The surface covered by our binder is a patch of helices and neighbouring loops, with hydrophobic and charged side chains close together. It belongs to a rhodanese-related sulfurtransferase from Paenibacillus, and the binder is a nanobody of 116 residues.

Target sequence: MFFAYMIAAMLLVYAYRRWVPIHGLKLMKCSELTQAKKDHPNLKVLDVRDVSEYTACHLKESVNISLGRLPFVWDKELSTEDEVIIVTPNRSEGLLAARKLKKVGFKSLFYLTDDCHSCTSSR

Starting nanobody: EVQLVESGGGLVQAGGSLRLFCAASGFTVSDFNVAWLRQAPGKRREWVALILTDGSTEYADSVKDRFTISRDNAKNTVSLQMNSLKPEDTAIYFCARSNDITGPLWGQGTQVTVSS

Backbone model:
Amino acid sequence: MFFAYMIAAMLLVYAYRRWVPIHGLKLMKCSELTQAKKDHPNLKVLDVRDVSEYTACHLKESVNISLGRLPFVWDKELSTEDEVIIVTPNRSEGLLAARKLKKVGFKSLFYLTDDCHSCTSSR
Amino acid sequence: EVQLVESGGGLVQAGGSLRLFCAASGFTVSDFNVAWLRQAPGKRREWVALILTDGSTEYADSVKDRFTISRDNAKNTVSLQMNSLKPEDTAIYFCARSNDITGPLWGQGTQVTVSS
């Protein structure tokens, strides 16, 4: 009986810790981006890929801070009052970036679920 | 105690070279991403170079091909080799570490002055 209670308590703590970062993260499709920019004047588009990937192709007016740089330099380009859309083709990197930003106080975070850029001419 | 201590700063003439060291105490440097950043008088701190736990590196465009970040695991240090120095490289240089769990830990900084 006590062991079942202890296991249940540990499972609740584990579930809570895993839900908190995801609960704060909203998902967005590429089709919603134009309207989101109209609705959210403080919207920032954050590309967390490395500098070479960003330089080769990126969304117009996006900010590049690679995932490794993010803890060191986020406050140069972002404020915790900003609404931030995180862009990366790697879903795990997107979730990690969201967790890092939420830890420092960002409250309005989005992850772009599809690729908005074709990597042709600059957009 | 857990800390980072920068050294190797000084005065150098334009075109010269300087090597900075970041000594880690209280933790193993290869377990963390380590960055060099700099702050010029009256300016905001800017990122210079990064070495990841897997050894891969990234550089700011302004220093690419002139600066090299490296890690010495035996000495528990990260270094920044700075070549072809310019007056605009004048700043206080800081090292910092972070990983997926912890926020940044910053060193005290070392002054680099490049005279024209």

Every structure and binding effect we discuss is computed, and none is measured. Numbering runs sequentially along each chain, without an antibody scheme. Mutations are always in the nanobody, and each variant is built on the best design so far and compared with it. At the outset, the nanobody has no reliable placement on the target.

## Variant 1: CDR1 and CDR3

We begin with p.Asn33Leu/p.Asp100Tyr/p.Ile101Gln, at positions with no known contacts. The combination is predicted to be deleterious. The placement remains uncertain, so contacts cannot tell us why, and we keep the starting design.

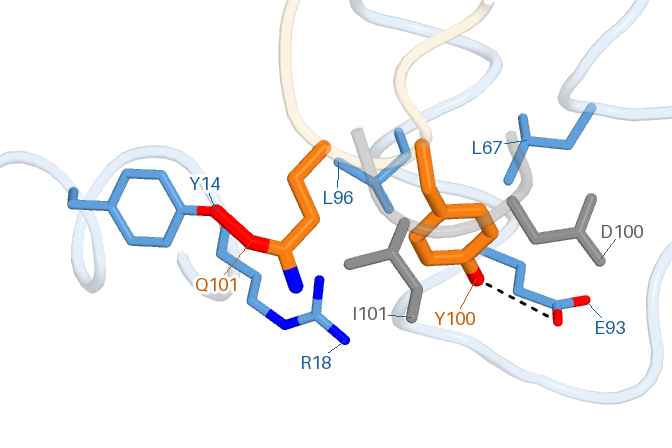
The p.Asp100Tyr/p.Ile101Gln sites near target Tyr14, Arg18, Leu67, Glu93 and Leu96, with the old binder laid onto the new pose (old side chains gray, new ones orange, target residues blue). Dashes in these pictures mark polar contacts in a single prediction; the text follows the consensus of the predictions, so the two can differ.

## Variant 2: all three CDRs

Next, p.Ala35Val/p.Leu52Phe/p.Ile101Tyr enlarges a side chain in each CDR, again with no established partners. This variant underperforms in silico. The added bulk brings no dependable pose, and we set it aside.

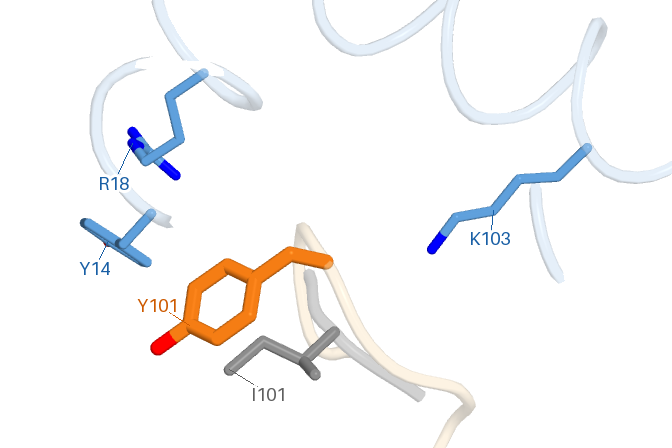
The p.Ile101Tyr site with target Tyr14, Arg18 and Lys103.

## Variant 3: positions 50 and 99

With p.Leu50Ser/p.Asn99Asp, CDR2 loses a hydrophobic side chain and CDR3 gains a negative charge. We have no contacts for either original residue. The modelled interaction gets weaker, and with the docking still unresolved, we cannot blame either mutation in particular.

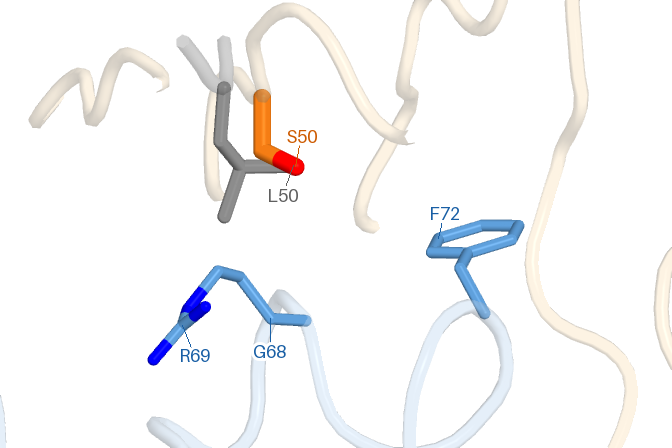
The p.Leu50Ser site beside target Gly68, Arg69 and Phe72.

## Variant 4: positions 50, 58 and 98

Still without a pose to consult, we come to p.Leu50Asn/p.Glu58Asp/p.Ser98Gly. It makes position 50 polar, shortens an acid in CDR2 and removes a side chain from CDR3. The set is predicted to be harmful, and offers no trustworthy interface to explain it.

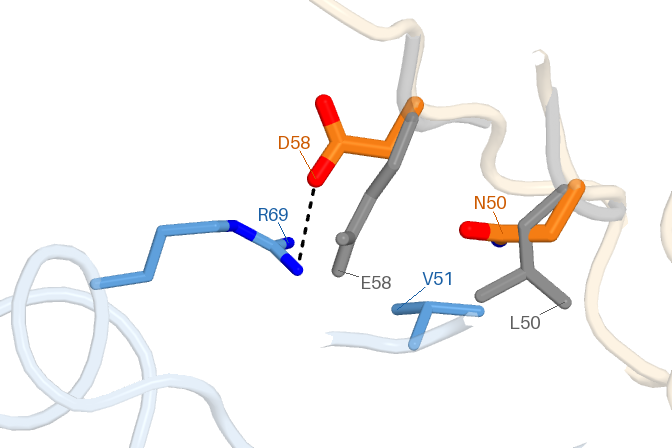
The p.Leu50Asn/p.Glu58Asp sites with target Val51 and Arg69, the old binder laid onto the new pose.

## Variant 5: positions 33 and 52

Now p.Asn33Thr/p.Leu52Ser puts small hydroxyl side chains into CDR1 and CDR2, replacing residues whose partners are unknown. The pair is predicted to be roughly neutral. No convincing pose emerges, and the starting design stays.

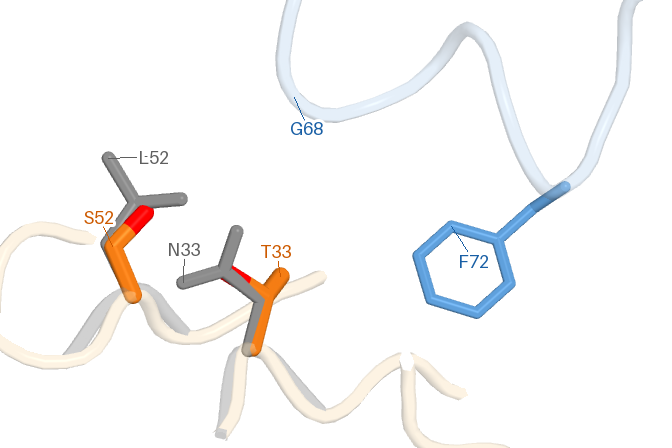
The p.Asn33Thr/p.Leu52Ser sites near target Gly68 and Phe72, the old binder laid onto the new pose.

## Variant 6: positions 56 and 102

In p.Ser56Arg/p.Thr102Ser, a long cationic side chain enters CDR2, while CDR3 loses a methyl group. Neither old residue has an assignable contact. The pair is predicted to strengthen binding, and becomes the best design so far.

We now have an interface to read. Arg56 forms a salt bridge with Asp50 in a target loop, whereas Ser102 has no consistent partner. The charge pair plausibly helps orient the nanobody, although the two mutations are not tested separately.

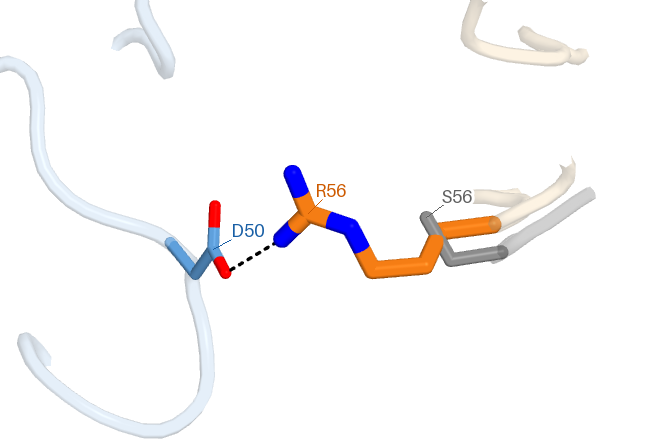
The p.Ser56Arg site with target Asp50.

## Variant 7: positions 98 and 101

Both mutations of p.Ser98Gly/p.Ile101Leu lie in CDR3. Ser98 rests against target Pro71 and Phe72, and Ile101 only grazes target Arg17 and Lys103. The modelled interaction gets stronger, so we carry both forward.

Gly98 just brushes the proline and phenylalanine. Leu101, however, settles among the target's helical residues Leu70, Pro71, Trp74, Lys100, Leu101 and Val104, and its backbone hydrogen-bonds to Trp74. Leucine branches farther from the backbone than isoleucine, which may suit this largely hydrophobic pocket, and glycine may let the loop adjust. Glycine also appeared in variant 4, so it does not guarantee a gain.

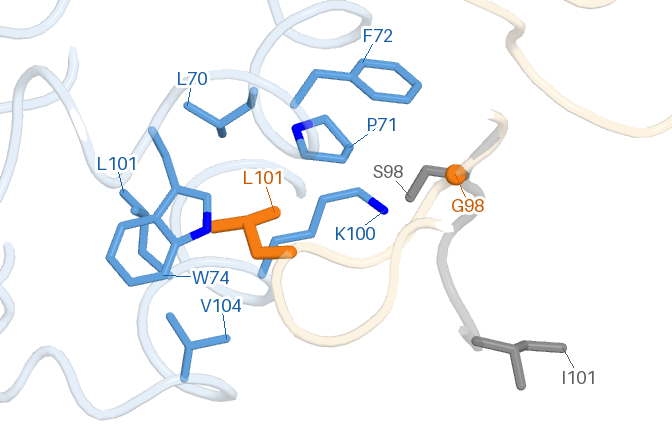
The p.Ser98Gly/p.Ile101Leu sites with target Leu70, Pro71, Phe72, Trp74, Lys100, Leu101 and Val104, the old binder laid onto the new pose.

## Variant 8: positions 50, 54 and 104

Here we have p.Leu50Pro/p.Asp54Ser/p.Pro104Val. In CDR2, Leu50 lies against target Gly68 and Arg69, and Asp54 has no lasting contact. In CDR3, Pro104 meets target Pro71 and Phe72. The combination is predicted to be beneficial, and we keep it.

Pro50 touches only Gly68, Ser54 stays free, and Val104 inherits the proline's partners. Elsewhere, the nanobody's Leu52 reaches Gly68, its Arg56 pairs with target Glu93, and its Glu58 comes close to the like-charged target Asp50. CDR2 seems to reseat itself, though we cannot credit a single mutation.

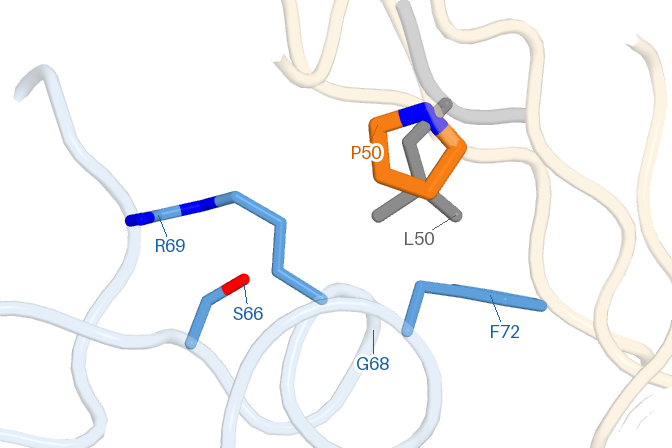
The p.Leu50Pro site with target Ser66, Gly68, Arg69 and Phe72.

## Variant 9: position 101

On its own, p.Leu101Phe replaces the leucine that occupies the pocket beside target Trp74 and hydrogen-bonds to it through the backbone. This is predicted to weaken binding sharply. The nanobody loses its defined pose, which suggests that the pocket selects for shape as well as hydrophobicity, and that a rigid ring fits poorly. Leucine stays.

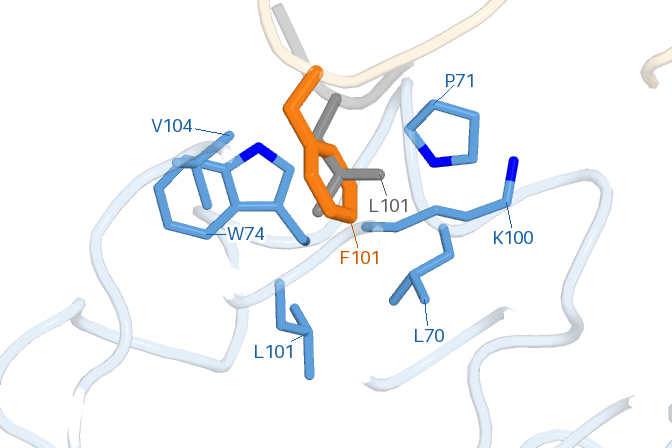
The p.Leu101Phe site with target Leu70, Pro71, Trp74, Lys100, Leu101 and Val104.

## Variant 10: position 103

The mutation p.Gly103Asp adds an acid at a CDR3 position with no persistent target contact. It is predicted to be helpful, and joins the best design so far. Asp103 has no steady partner either, so the contacts do not explain the gain. A less flexible loop or attraction to the target's lysines is possible, but speculative.

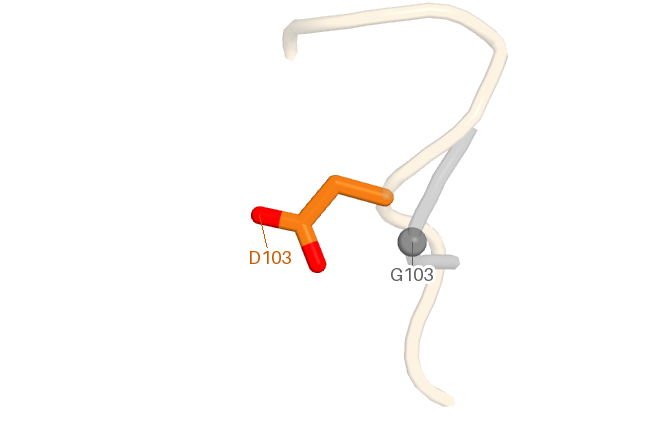
The p.Gly103Asp site, with no target residue near enough to draw.

## Variant 11: positions 98 and 99

With p.Gly98Val/p.Asn99Gln, two CDR3 neighbours grow. Gly98 lightly touches target Pro71 and Phe72, and Asn99 makes a backbone hydrogen bond to target Lys100. The variant underperforms badly in silico and is dropped. No reliable pose survives. Valine may crowd a spot that accommodates glycine or serine, but glutamine could also disturb the loop.

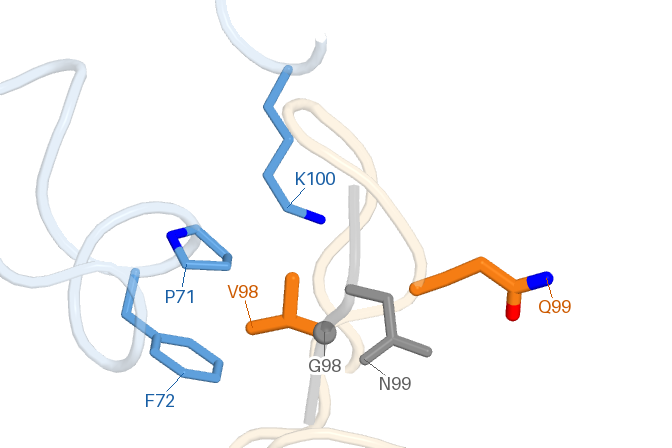
The p.Gly98Val/p.Asn99Gln sites with target Pro71, Phe72 and Lys100, the variant laid onto the earlier design's pose.

## Variant 12: positions 58 and 101

Consider p.Glu58Ile/p.Leu101Ile. In CDR2, Glu58 lies against target Asp50 and Val51, despite sharing the aspartate's charge. It hydrogen-bonds to Ser66 and the Val51 backbone, and forms a salt bridge with Arg69. The nanobody's Leu101 fills the pocket by Trp74.

The pair is predicted to be strongly deleterious, and we discard it. The placement becomes uncertain. Isoleucine cannot make the polar bonds of glutamate, and may also fit the pocket less well than leucine; either could contribute.

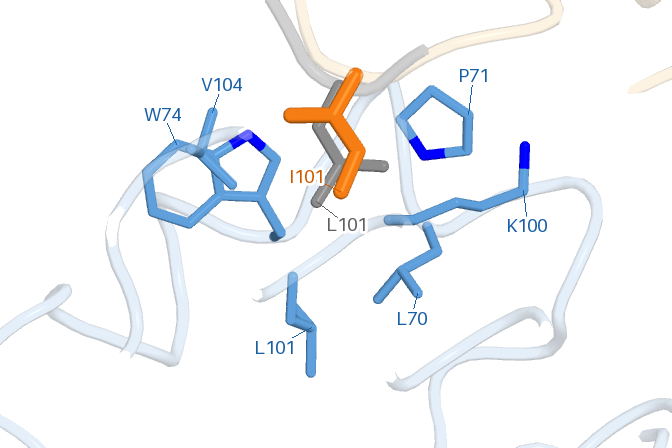
The p.Leu101Ile site with target Leu70, Pro71, Trp74, Lys100, Leu101 and Val104.

## Variant 13: position 100

In CDR3, p.Asp100Phe replaces an acid that leans on target Lys103 and forms a salt bridge with it. The modelled interaction gets much weaker, so aspartate stays.

Phe100 instead meets target Leu67, Pro71, Leu96 and Lys100. Meanwhile, the nanobody's Leu101 loses Leu70 and Pro71, and its framework Leu37 loses Phe72. The ring appears to gain its hydrophobic contacts at the cost of both the salt bridge and the surrounding fit.

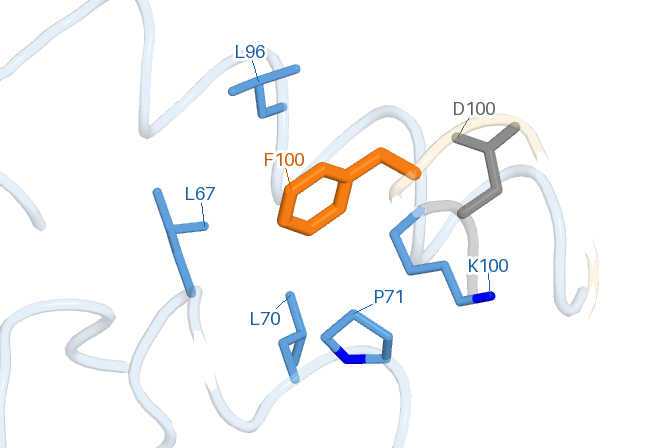
The p.Asp100Phe site with target Leu67, Leu70, Pro71, Leu96 and Lys100, the old binder laid onto the new pose.

## Variant 14: positions 50, 58 and 101

The combination p.Pro50Ile/p.Glu58Gln/p.Leu101Phe alters the proline against target Gly68, the glutamate paired with Arg69, and the leucine in the pocket. It is predicted to be very harmful, and is not kept.

Ile50 reaches Gly68, Arg69 and Phe72. Gln58 hydrogen-bonds to Asp50 and Ser66 but lacks the salt bridge, and Phe101 touches the same pocket residues without the backbone bond to Trp74. Although the nanobody's Asp100 gains a salt bridge to Lys100, its Trp47, Leu52 and Arg56 lose Val51, Gly68 and Glu93, respectively. These losses probably outweigh the gains, and we have already seen Phe101 fare poorly alone.

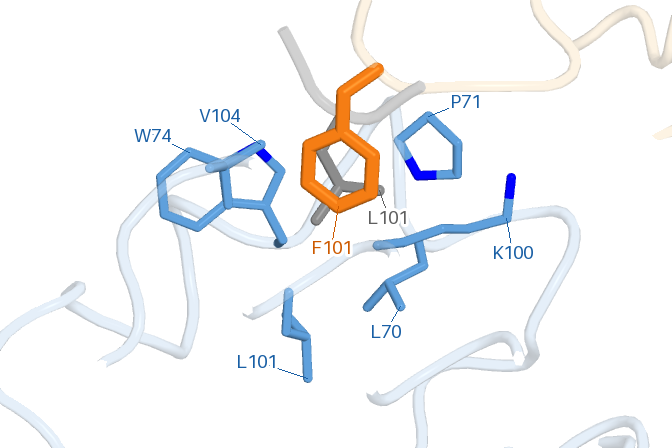
The p.Leu101Phe site with target Leu70, Pro71, Trp74, Lys100, Leu101 and Val104.

## Variant 15: positions 57, 58 and 101

Now take p.Thr57Ile/p.Glu58Asp/p.Leu101Met. Thr57 skims target Asp50, Glu58 bonds to Val51, Ser66 and Arg69, and Leu101 sits in its pocket. Together, the mutations are predicted to weaken binding greatly, and none is retained. We have no dependable pose to inspect. Aspartate may be too short to reach the glutamate's partners, and methionine may fit loosely, but the effects cannot be separated.

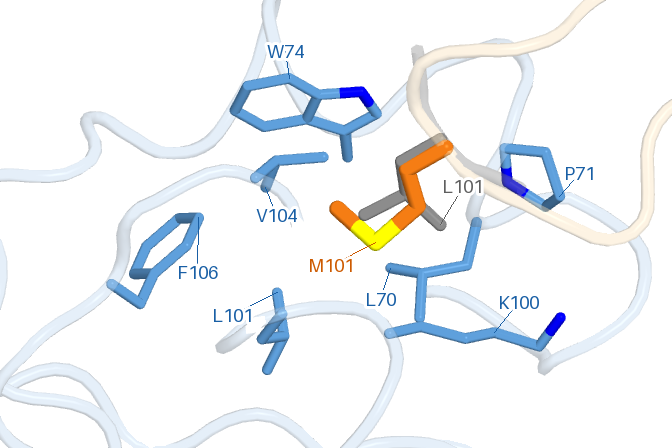
The p.Leu101Met site with target Leu70, Pro71, Trp74, Lys100, Leu101, Val104 and Phe106.

## Variant 16: position 58

The single mutation p.Glu58Trp puts a large ring in place of the acid bonded to target Val51, Ser66 and Arg69. The modelled interaction gets far weaker, and the nanobody no longer has a settled position. Since every replacement tried here belongs to a poorer variant, the site probably needs both the charge and the reach of glutamate.

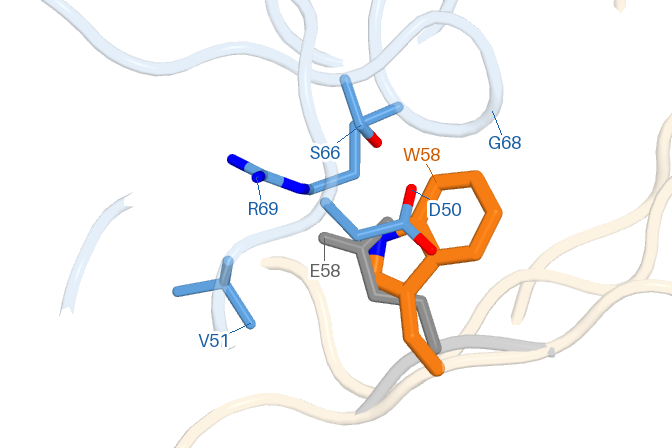
The p.Glu58Trp site with target Asp50, Val51, Ser66, Gly68 and Arg69, the variant laid onto the earlier design's pose.

## What the target wants

The best design overall is variant 10, carrying p.Leu50Pro/p.Asp54Ser/p.Ser56Arg/p.Ser98Gly/p.Ile101Leu/p.Thr102Ser/p.Gly103Asp/p.Pro104Val. It far outperforms the start in silico, and its interface is confidently predicted.

Final nanobody: EVQLVESGGGLVQAGGSLRLFCAASGFTVSDFNVAWLRQAPGKRREWVAPILTSGRTEYADSVKDRFTISRDNAKNTVSLQMNSLKPEDTAIYFCARGNDLSDVLWGQGTQVTVSS

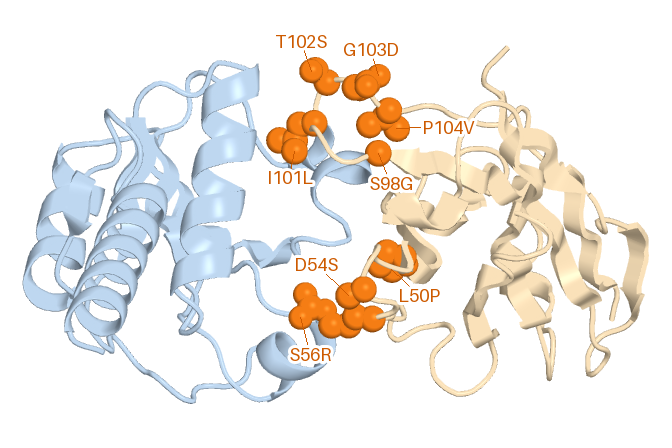
The whole final complex, with the target pale blue, the binder pale orange and side chains that differ from the start as orange spheres.

The predictions favor a hydrophobic centre with well-placed charges around it. The nanobody's Leu101 fills the pocket by target Trp74, while its Ala35, Leu37, Ala96, Val104 and Trp106 gather around target Phe72. Its Pro50 and Leu52 cover Gly68, and the framework adds Trp47 against Val51 and Arg69, and Arg44 against Lys76.

Around that centre, the models favor glutamate at binder position 58 for target Arg69 and Ser66, aspartate at 100 for target Lys103, and arginine at 56 for target Glu93. Aspartate at 103 is also preferred, without a direct partner. The predictions argue against aromatic rings at binder positions 58, 100 and 101, and more tentatively against enlarging 98 and 99. On this surface, they favor side chains of matching shape and charge over extra hydrophobic bulk.